Designing a nanobody against a BolA family transcriptional regulator

The target was a BolA family transcriptional regulator from Alphaproteobacteria. Its site spanned Glu20 to Ser23, the stretch from Ala57 to Leu62, and a helix carrying Ala66, Arg69, Leu70 and Asp73. All structures and binding effects described here were computed, not measured.

Target sequence: MTEHKSHLSRAERIETQLRERFSPVHFVLTDQSASHAGHAGARAGGETHYHLAMQAAAFEGLSRVARQRLVYDTLREEFDTGLHALTLDLKPAAGV

Starting nanobody: EVQLVESGGGLVQAGGSLRLSCVASGITISNGLMAWYRQPPGNERDWVATILDDLLNYADSVKGRFTVSRDNAKNTLYLQMNSLEPEDTATYYCWDPKRKIWGQGTLVTVSS

Backbone model:
Amino acid sequence: MTEHKSHLSRAERIETQLRERFSPVHFVLTDQSASHAGHAGARAGGETHYHLAMQAAAFEGLSRVARQRLVYDTLREEFDTGLHALTLDLKPAAGV
Amino acid sequence: EVQLVESGGGLVQAGGSLRLSCVASGITISNGLMAWYRQPPGNERDWVATILDDLLNYADSVKGRFTVSRDNAKNTLYLQMNSLEPEDTATYYCWDPKRKIWGQGTLVTVSS
């Protein structure tokens, strides 16, 4: 999977990567960095803390832990470059 | 123009085997997310199996009996069904979640 240029925001990169891999039927990504300003893990420029709600067919038959692992593995570079916390609400698509 | 076409269904005795094919045209289905679903007569469509890149997952009711695979050169998704049971009777569909496209389905009837 090809990364976009660094001038895209982290939220834009996360959305692009997850939509390409999982084709979700529901996707909401919330930047929570401002609510963690001044805490451990916060950084200048923010973009460090997010909450993700996503529903996708790829999660059918997977445990919550397995779903989380797929998302974390997909976003490994974001964690390597400053993503500090990502909380997850991951559900299967429940058919179509 | 863009379509998924299932084939390989038919009538088979319990304990038998069938291989279903899903040929994609107008799109490429290699290295992506694809799934098999089935709709038993008079029932809702149920998930059967998913392939995401090299990751395979199956409904509990078919584990050990069904195998999903993909031939990228032929742009085709397969479902190998072994040890078929009457409860496997259904119309089988392949599903491309990215494009939200279903095939037309292929009927599998398993007689006891």
């Amino acid at each position: 999977m090809t990364e976009h240029k660094s001038h895209l925001s982290r939220a834009e990169r996360i959305e692009t990567q997850l939509r390409e891999r999982f084709s979700p039927v529901h996707f909401v990504l919330t930047d929570q960095s401002a609510s963690h300003a001044g805490h451990a893990g916060a950084r200048a420029g923010g973009e460090t803390h997010y909450h993700l709600a996503m529903q996708a067919a790829a999660f059918e038959g997977l445990s919550r832990v397995a779903r989380q692992r797929l998302v974390y593995d997909t976003l490994r570079e974001e964690f390597d470059t400053g993503l500090h916390a990502l909380t997850l609400d991951l559900k299967p698509a429940a058919g179509v | 123009e863009v379509q998924l076409v299932e084939s390989g269904g038919g009538l088979v005795q319990a304990g038998g085997s069938l291989r279903l094919s899903c040929v994609a045209s107008g799109i490429t289905i290699s290295n992506g997310l694809m799934a098999w679903y089935r709709q038993p007569p008079g029932n809702e469509r149920d998930w059967v199996a998913t392939i995401l890149d090299d990751l395979l997952n199956y409904a509990d009711s078919v584990k050990g009996r069904f195998t999903v695979s993909r031939d990228n050169a032929k742009n085709t998704l397969y479902l190998q069904m072994n040890s078929l049971e009457p409860e496997d009777t259904a119309t089988y569909y392949c599903w491309d979640p990215k494009r939200k496209i279903w095939g037309q389905g292929t009927l599998v009837t398993v007689s006891s």

Numbering runs sequentially along each chain rather than by an antibody scheme. Mutations were always in the nanobody, and each round was built on and compared with the best design so far. At the start, the nanobody's Asp53 and Lys98 formed salt bridges with the target's Arg21 and Glu20, respectively.

The first round tried Leu33Met in CDR1, where leucine rested against the target's Ala58. The predicted outcome was a loss of affinity. The variant could not be placed reliably on the target, so the cause was unclear.

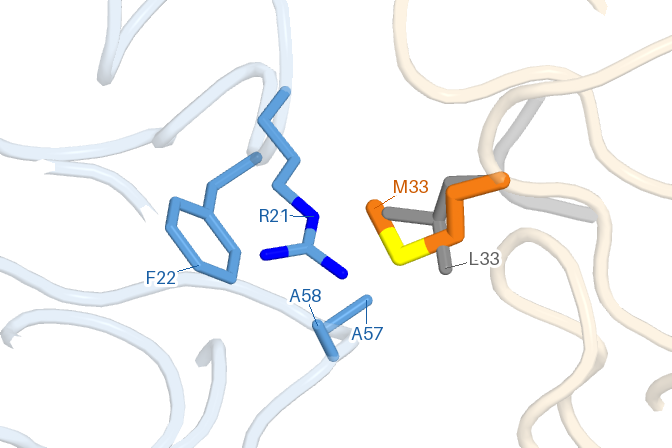
Leu33Met near the target's Arg21, Phe22 and Ala58, with the old side chain gray, the new one orange and target residues blue. Each close-up shows one of several predicted models, with close polar atoms joined by dashes; the text follows the consensus of the predictions, so the two can differ.

Round 2 paired Leu33Tyr with Thr50Val in CDR2, replacing the leucine on the target's Ala58 and a threonine that only grazed its Ala57. The pair appeared detrimental to predicted binding. No dependable complex emerged. Tyrosine may have been too bulky, but neither mutation was tested alone.

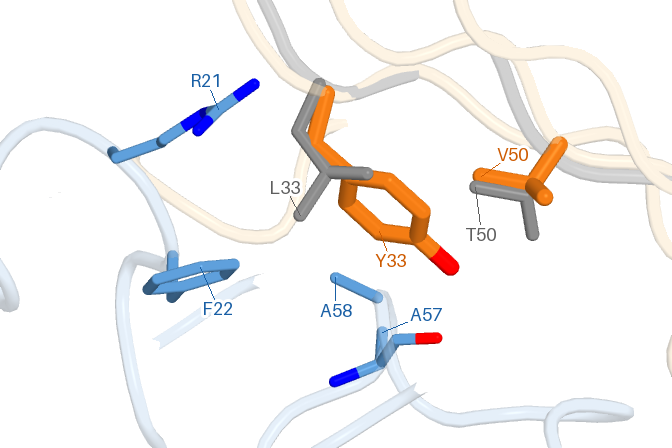
Leu33Tyr and Thr50Val, laid onto the earlier pose, near the target's Phe22, Ala57 and Ala58.

Round 3 made Leu52Tyr in CDR2, where leucine lay against the target's Arg21 and Phe22. Introducing it was predicted to lower binding sharply. The binding mode became uncertain, perhaps because a rigid ring did not fit the space leucine had filled.

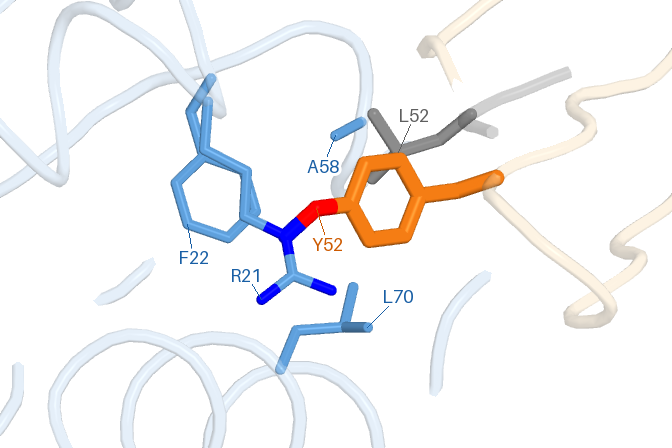
Leu52Tyr beside the target's Arg21, Phe22 and Leu70.

Round 4 tested Pro97Ser in CDR3, at a proline that lightly brushed the target's Ser23 and Ala57. Against the best design so far, the computed outcome was a loss. The variant had no trustworthy placement. With so little contact to lose, proline may have mattered for holding the loop's shape.

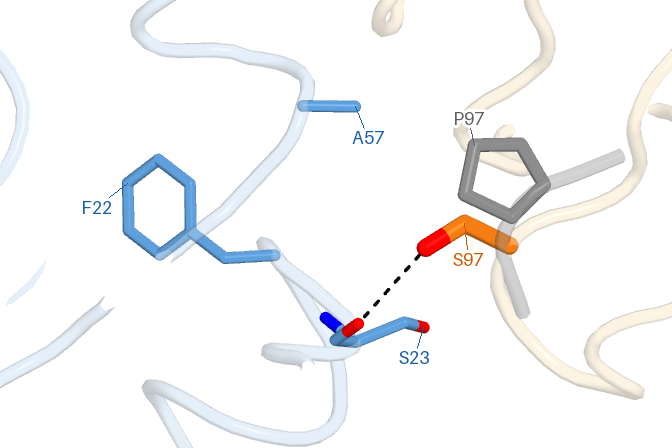
Pro97Ser near the target's Phe22, Ser23 and Ala57.

Round 5 made Lys100Asn, at a CDR3 lysine with no lasting target contact. This variant was modelled as a stronger binder and became the best design so far. Asparagine made no consistent contact either, so the interface did not explain the gain.

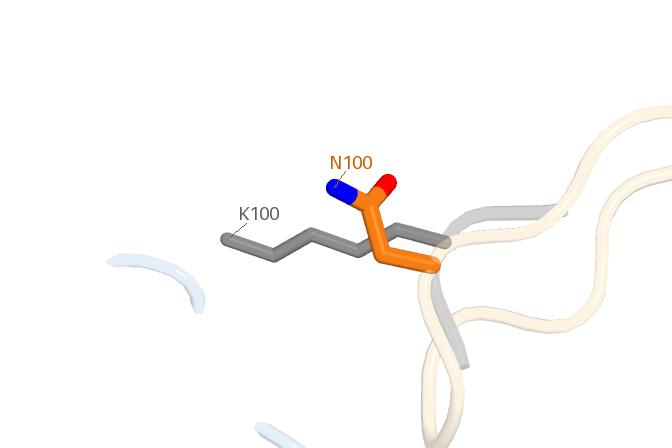
Lys100Asn, with no target residue close enough to draw.

Round 6 combined Leu33Val with Asn57Leu in CDR2. Leu33 sat on the target's Ala58, while Asn57 hydrogen-bonded to the backbone of its Glu60. The predicted outcome was a gain of affinity, and both mutations were kept. The nanobody shifted on the target, with Val33 touching Phe22 and Ala58 and Leu57 meeting Leu70. Its Leu52 moved from the target's Phe22 to Leu70, and its framework Trp47 from Glu60 to Leu62. Framework Tyr37 left the target's Val96 and hydrogen-bonded to the Glu60 backbone. Better burial of Leu70 plausibly helped, though neither mutation could be credited alone.

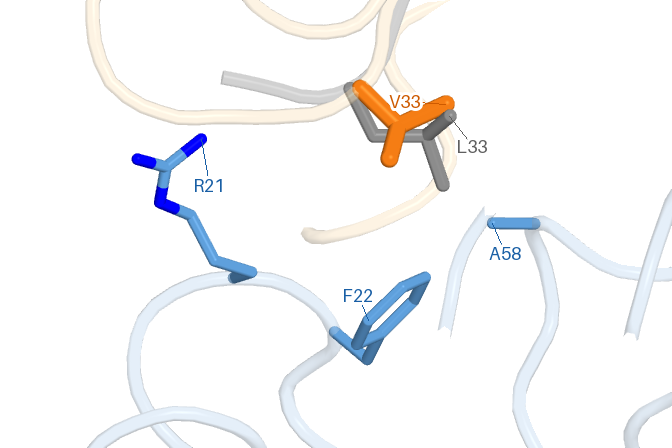
Leu33Val near the target's Arg21, Phe22 and Ala58, with the old binder laid onto the new pose.

Round 7 brought Leu52Tyr together with Lys98Asn in CDR3. Leu52 now touched the target's Arg21 and Leu70, while Lys98 hydrogen-bonded to its Glu20 backbone and leaned on Ser23. The pair appeared highly detrimental to predicted binding. No reliable arrangement was found. Tyrosine's bulk or asparagine's shorter reach could have been responsible.

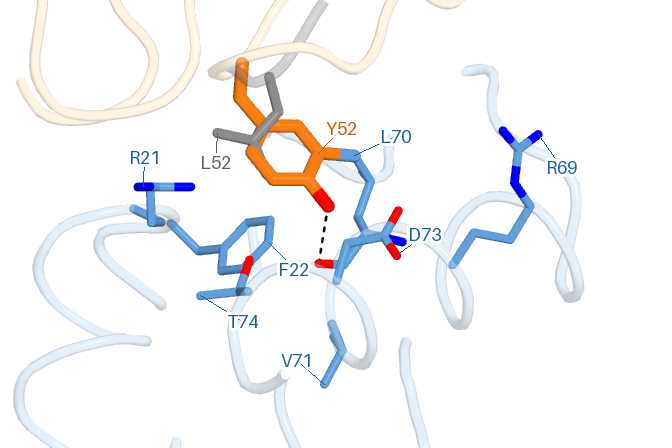
Leu52Tyr among the target's Arg21, Phe22, Leu70 and Asp73.

Round 8 tried Leu52Phe, at the same leucine against the target's Arg21 and Leu70. Introducing it was expected to lower binding greatly. The complex was again poorly defined. Since phenylalanine lacks tyrosine's hydroxyl, the ring itself was the likely problem.

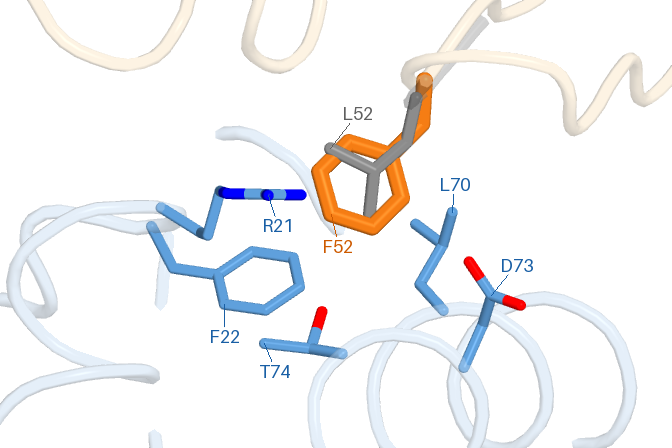
Leu52Phe among the target's Arg21, Phe22, Leu70 and Asp73.

Round 9 combined Val33Trp with Leu55Trp in CDR2. Val33 touched the target's Phe22 and Ala58, and Leu55 lay along its Arg69, Leu70 and Asp73. Relative to the best design so far, the computed outcome was a large loss. The nanobody had no convincing position, and either large ring might have crowded the interface.

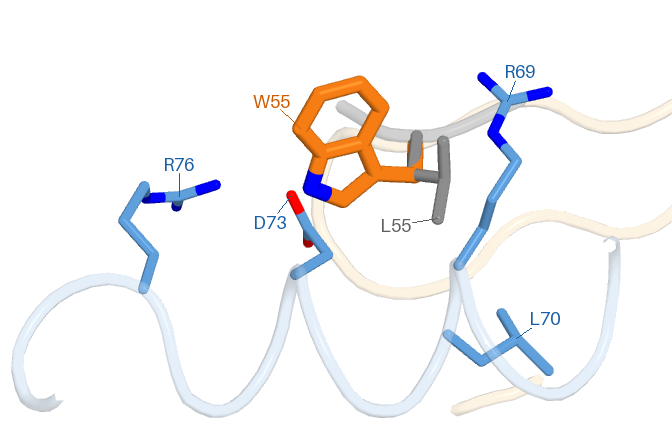
Leu55Trp, laid onto the earlier pose, beside the target's Arg69, Leu70 and Asp73.

Round 10 made Pro97Phe, where proline by now sat against the target's Ala57 and Ala58. The variant was modelled as a much weaker binder. Its placement was unresolved. Phenylalanine, like serine, gave up proline's backbone constraint, and it may also have been too large.

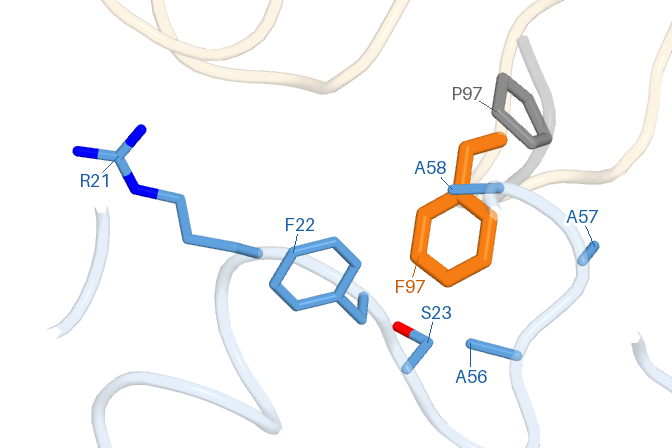
Pro97Phe, laid onto the earlier pose, near the target's Ser23, Ala57 and Ala58.

Round 11 tested Lys98Tyr, replacing the lysine that reached the target's Glu20 backbone and Ser23. The predicted outcome was a steep loss of affinity. No credible complex formed, possibly because tyrosine could not mimic a flexible, positively charged chain beside an acidic residue.

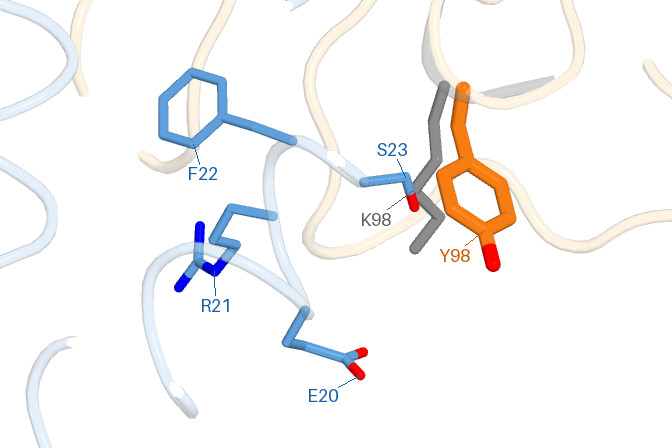
Lys98Tyr, laid onto the earlier pose, near the target's Glu20, Arg21 and Ser23.

Round 12 made Leu56Pro, at a CDR2 leucine without persistent target contact. It appeared very harmful to predicted binding. Proline did not engage the target either, but its restricted backbone may have displaced the neighboring Leu55 and Leu57, which did.

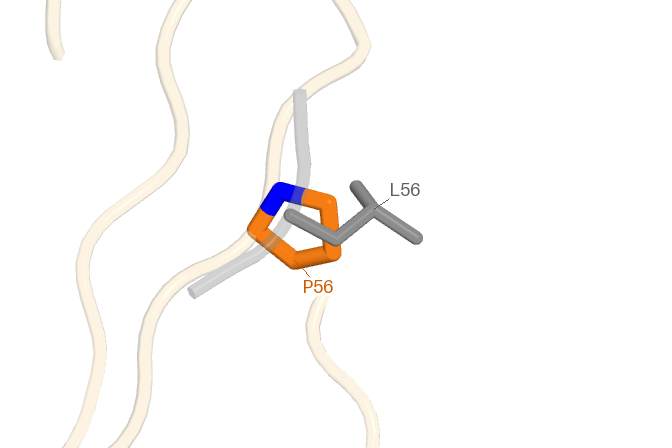
Leu56Pro, with no target residue near enough to show.

Round 13 tried Leu55Gln, at the leucine lying along the target's Arg69, Leu70 and Asp73. Introducing it was predicted to reduce binding substantially. The binding mode was left in doubt. Polar glutamine was probably a poor cover for Leu70 and the nonpolar stem of Arg69.

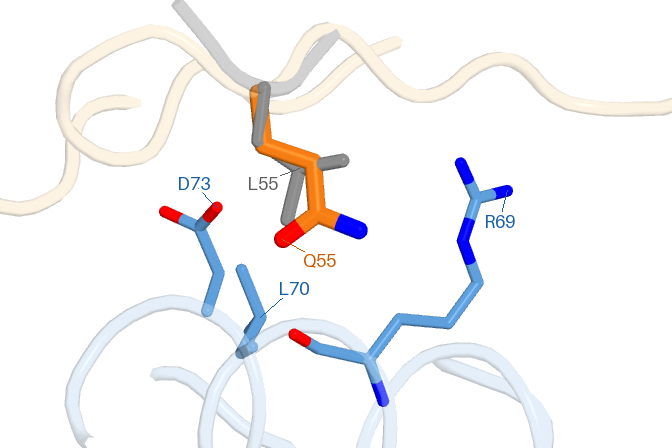
Leu55Gln, laid onto the earlier pose, beside the target's Arg69, Leu70 and Asp73.

Round 14 made Lys98Ser, at the lysine contacting the target's Glu20 backbone and Ser23. Compared with the best design so far, the computed outcome was a heavy loss. Serine only skimmed the target's Phe22 and Ser23, and the hydrogen bond was gone. Every replacement tried here removed the positive charge, suggesting that lysine's charge and reach mattered.

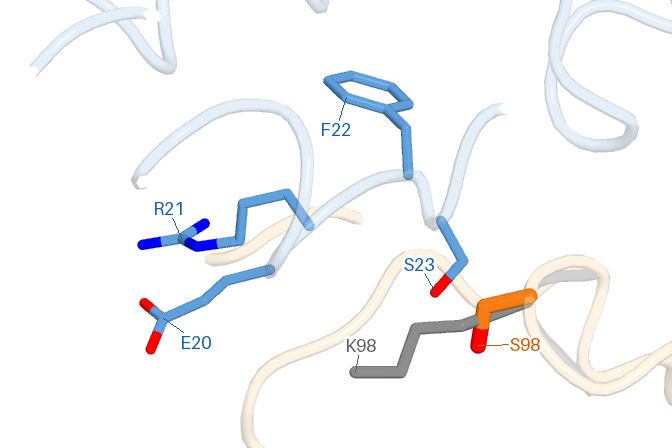
Lys98Ser near the target's Glu20, Phe22 and Ser23.

Round 15 combined Val33Met with Asn100Arg. Valine touched the target's Phe22 and Ala58, while asparagine had no regular partner. The variant was modelled as a stronger binder, and both mutations were carried forward. Met33 added the target's Arg21 to valine's contacts, and Arg100 reached its Ala57. Meanwhile, the nanobody's Trp95 lost the target's Ala57 and Glu60, and its Lys98 lost Ser23. Methionine had fared worse in round 1, so the shifted pose may have suited it better, or arginine may have supplied the gain.

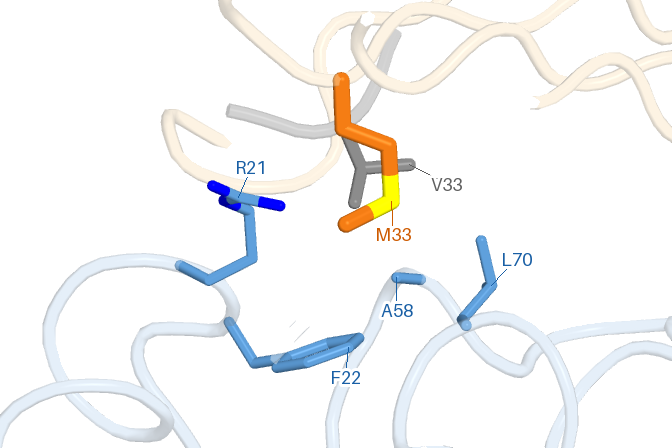
Val33Met near the target's Arg21, Phe22, Ala58 and Leu70.

Round 16 paired Met33Pro with Leu57Asn. Met33 lay against the target's Arg21, Phe22 and Ala58, and Leu57 against its Ala66, Arg69 and Leu70. The predicted outcome was a large loss of affinity. The variant could not be positioned with confidence. Both mutations plausibly removed nonpolar packing, but their shares could not be separated.

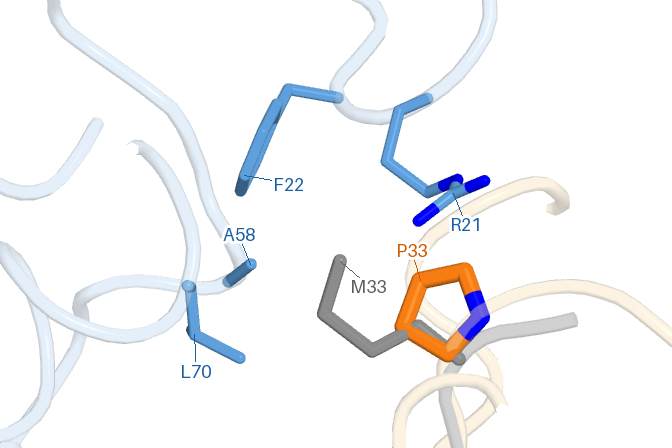
Met33Pro, laid onto the earlier pose, near the target's Arg21, Phe22 and Ala58.

Round 17 tried Leu52Met, at the leucine touching the target's Arg21 and Leu70. It appeared beneficial to predicted binding and was kept. Methionine retained both contacts and added the target's Asp73. A slender, flexible chain probably extended into space that could not take an aromatic ring.

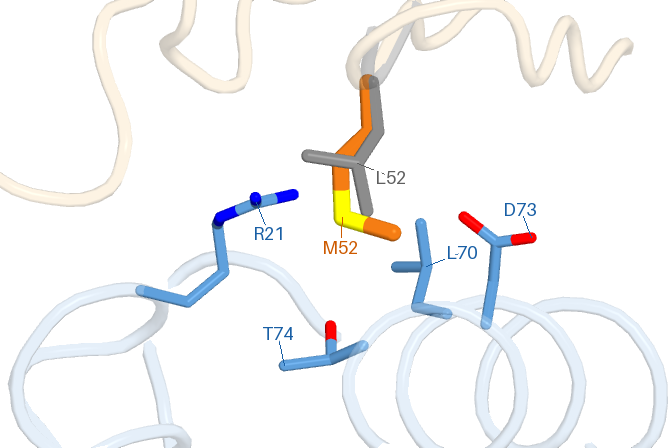
Leu52Met among the target's Arg21, Leu70, Asp73 and Thr74.

That design was the best overall, carrying Leu33Met, Leu52Met, Asn57Leu and Lys100Arg relative to the start. It was predicted to bind far better than the starting nanobody, with a confidently modelled interface.

Final nanobody: EVQLVESGGGLVQAGGSLRLSCVASGITISNGMMAWYRQPPGNERDWVATIMDDLLLYADSVKGRFTVSRDNAKNTLYLQMNSLEPEDTATYYCWDPKRRIWGQGTLVTVSS

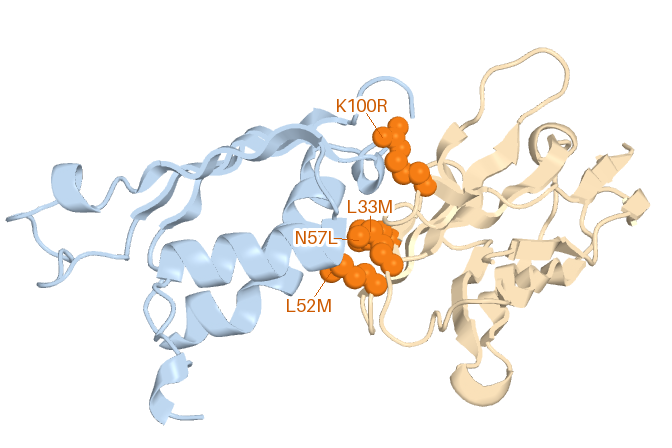
The whole final complex, with the target pale blue, the nanobody pale orange and side chains differing from the start as orange spheres.

For this target, the predictions favored nonpolar, nonaromatic side chains around its Leu70. The nanobody's Met33, Met52, Leu55 and Leu57 all converged there, with the methionines also covering the target's Arg21 and the leucines its Arg69. Support was most direct for Met52 and Leu55, since Met33 and Leu57 were each adopted alongside another mutation.

Around that core, the predictions favored Pro97 against the target's Ala58 and Lys98 at its Glu20, where lysine ended with both a backbone hydrogen bond and a salt bridge. Arg100 on the target's Ala57 was compatible, though never tested alone. The nanobody's Tyr37 bound the target's Glu60 backbone, Trp47 covered Gly61 and Leu62, and Asp53 paired with Arg21 despite sitting near the like-charged Asp73; none of these three was varied.

The predictions argued against aromatic rings at nanobody position 52, glutamine at 55, proline at 56, and replacing Pro97 or Lys98. Large rings at 33 and 55 also looked best avoided, though they were tried only in combinations.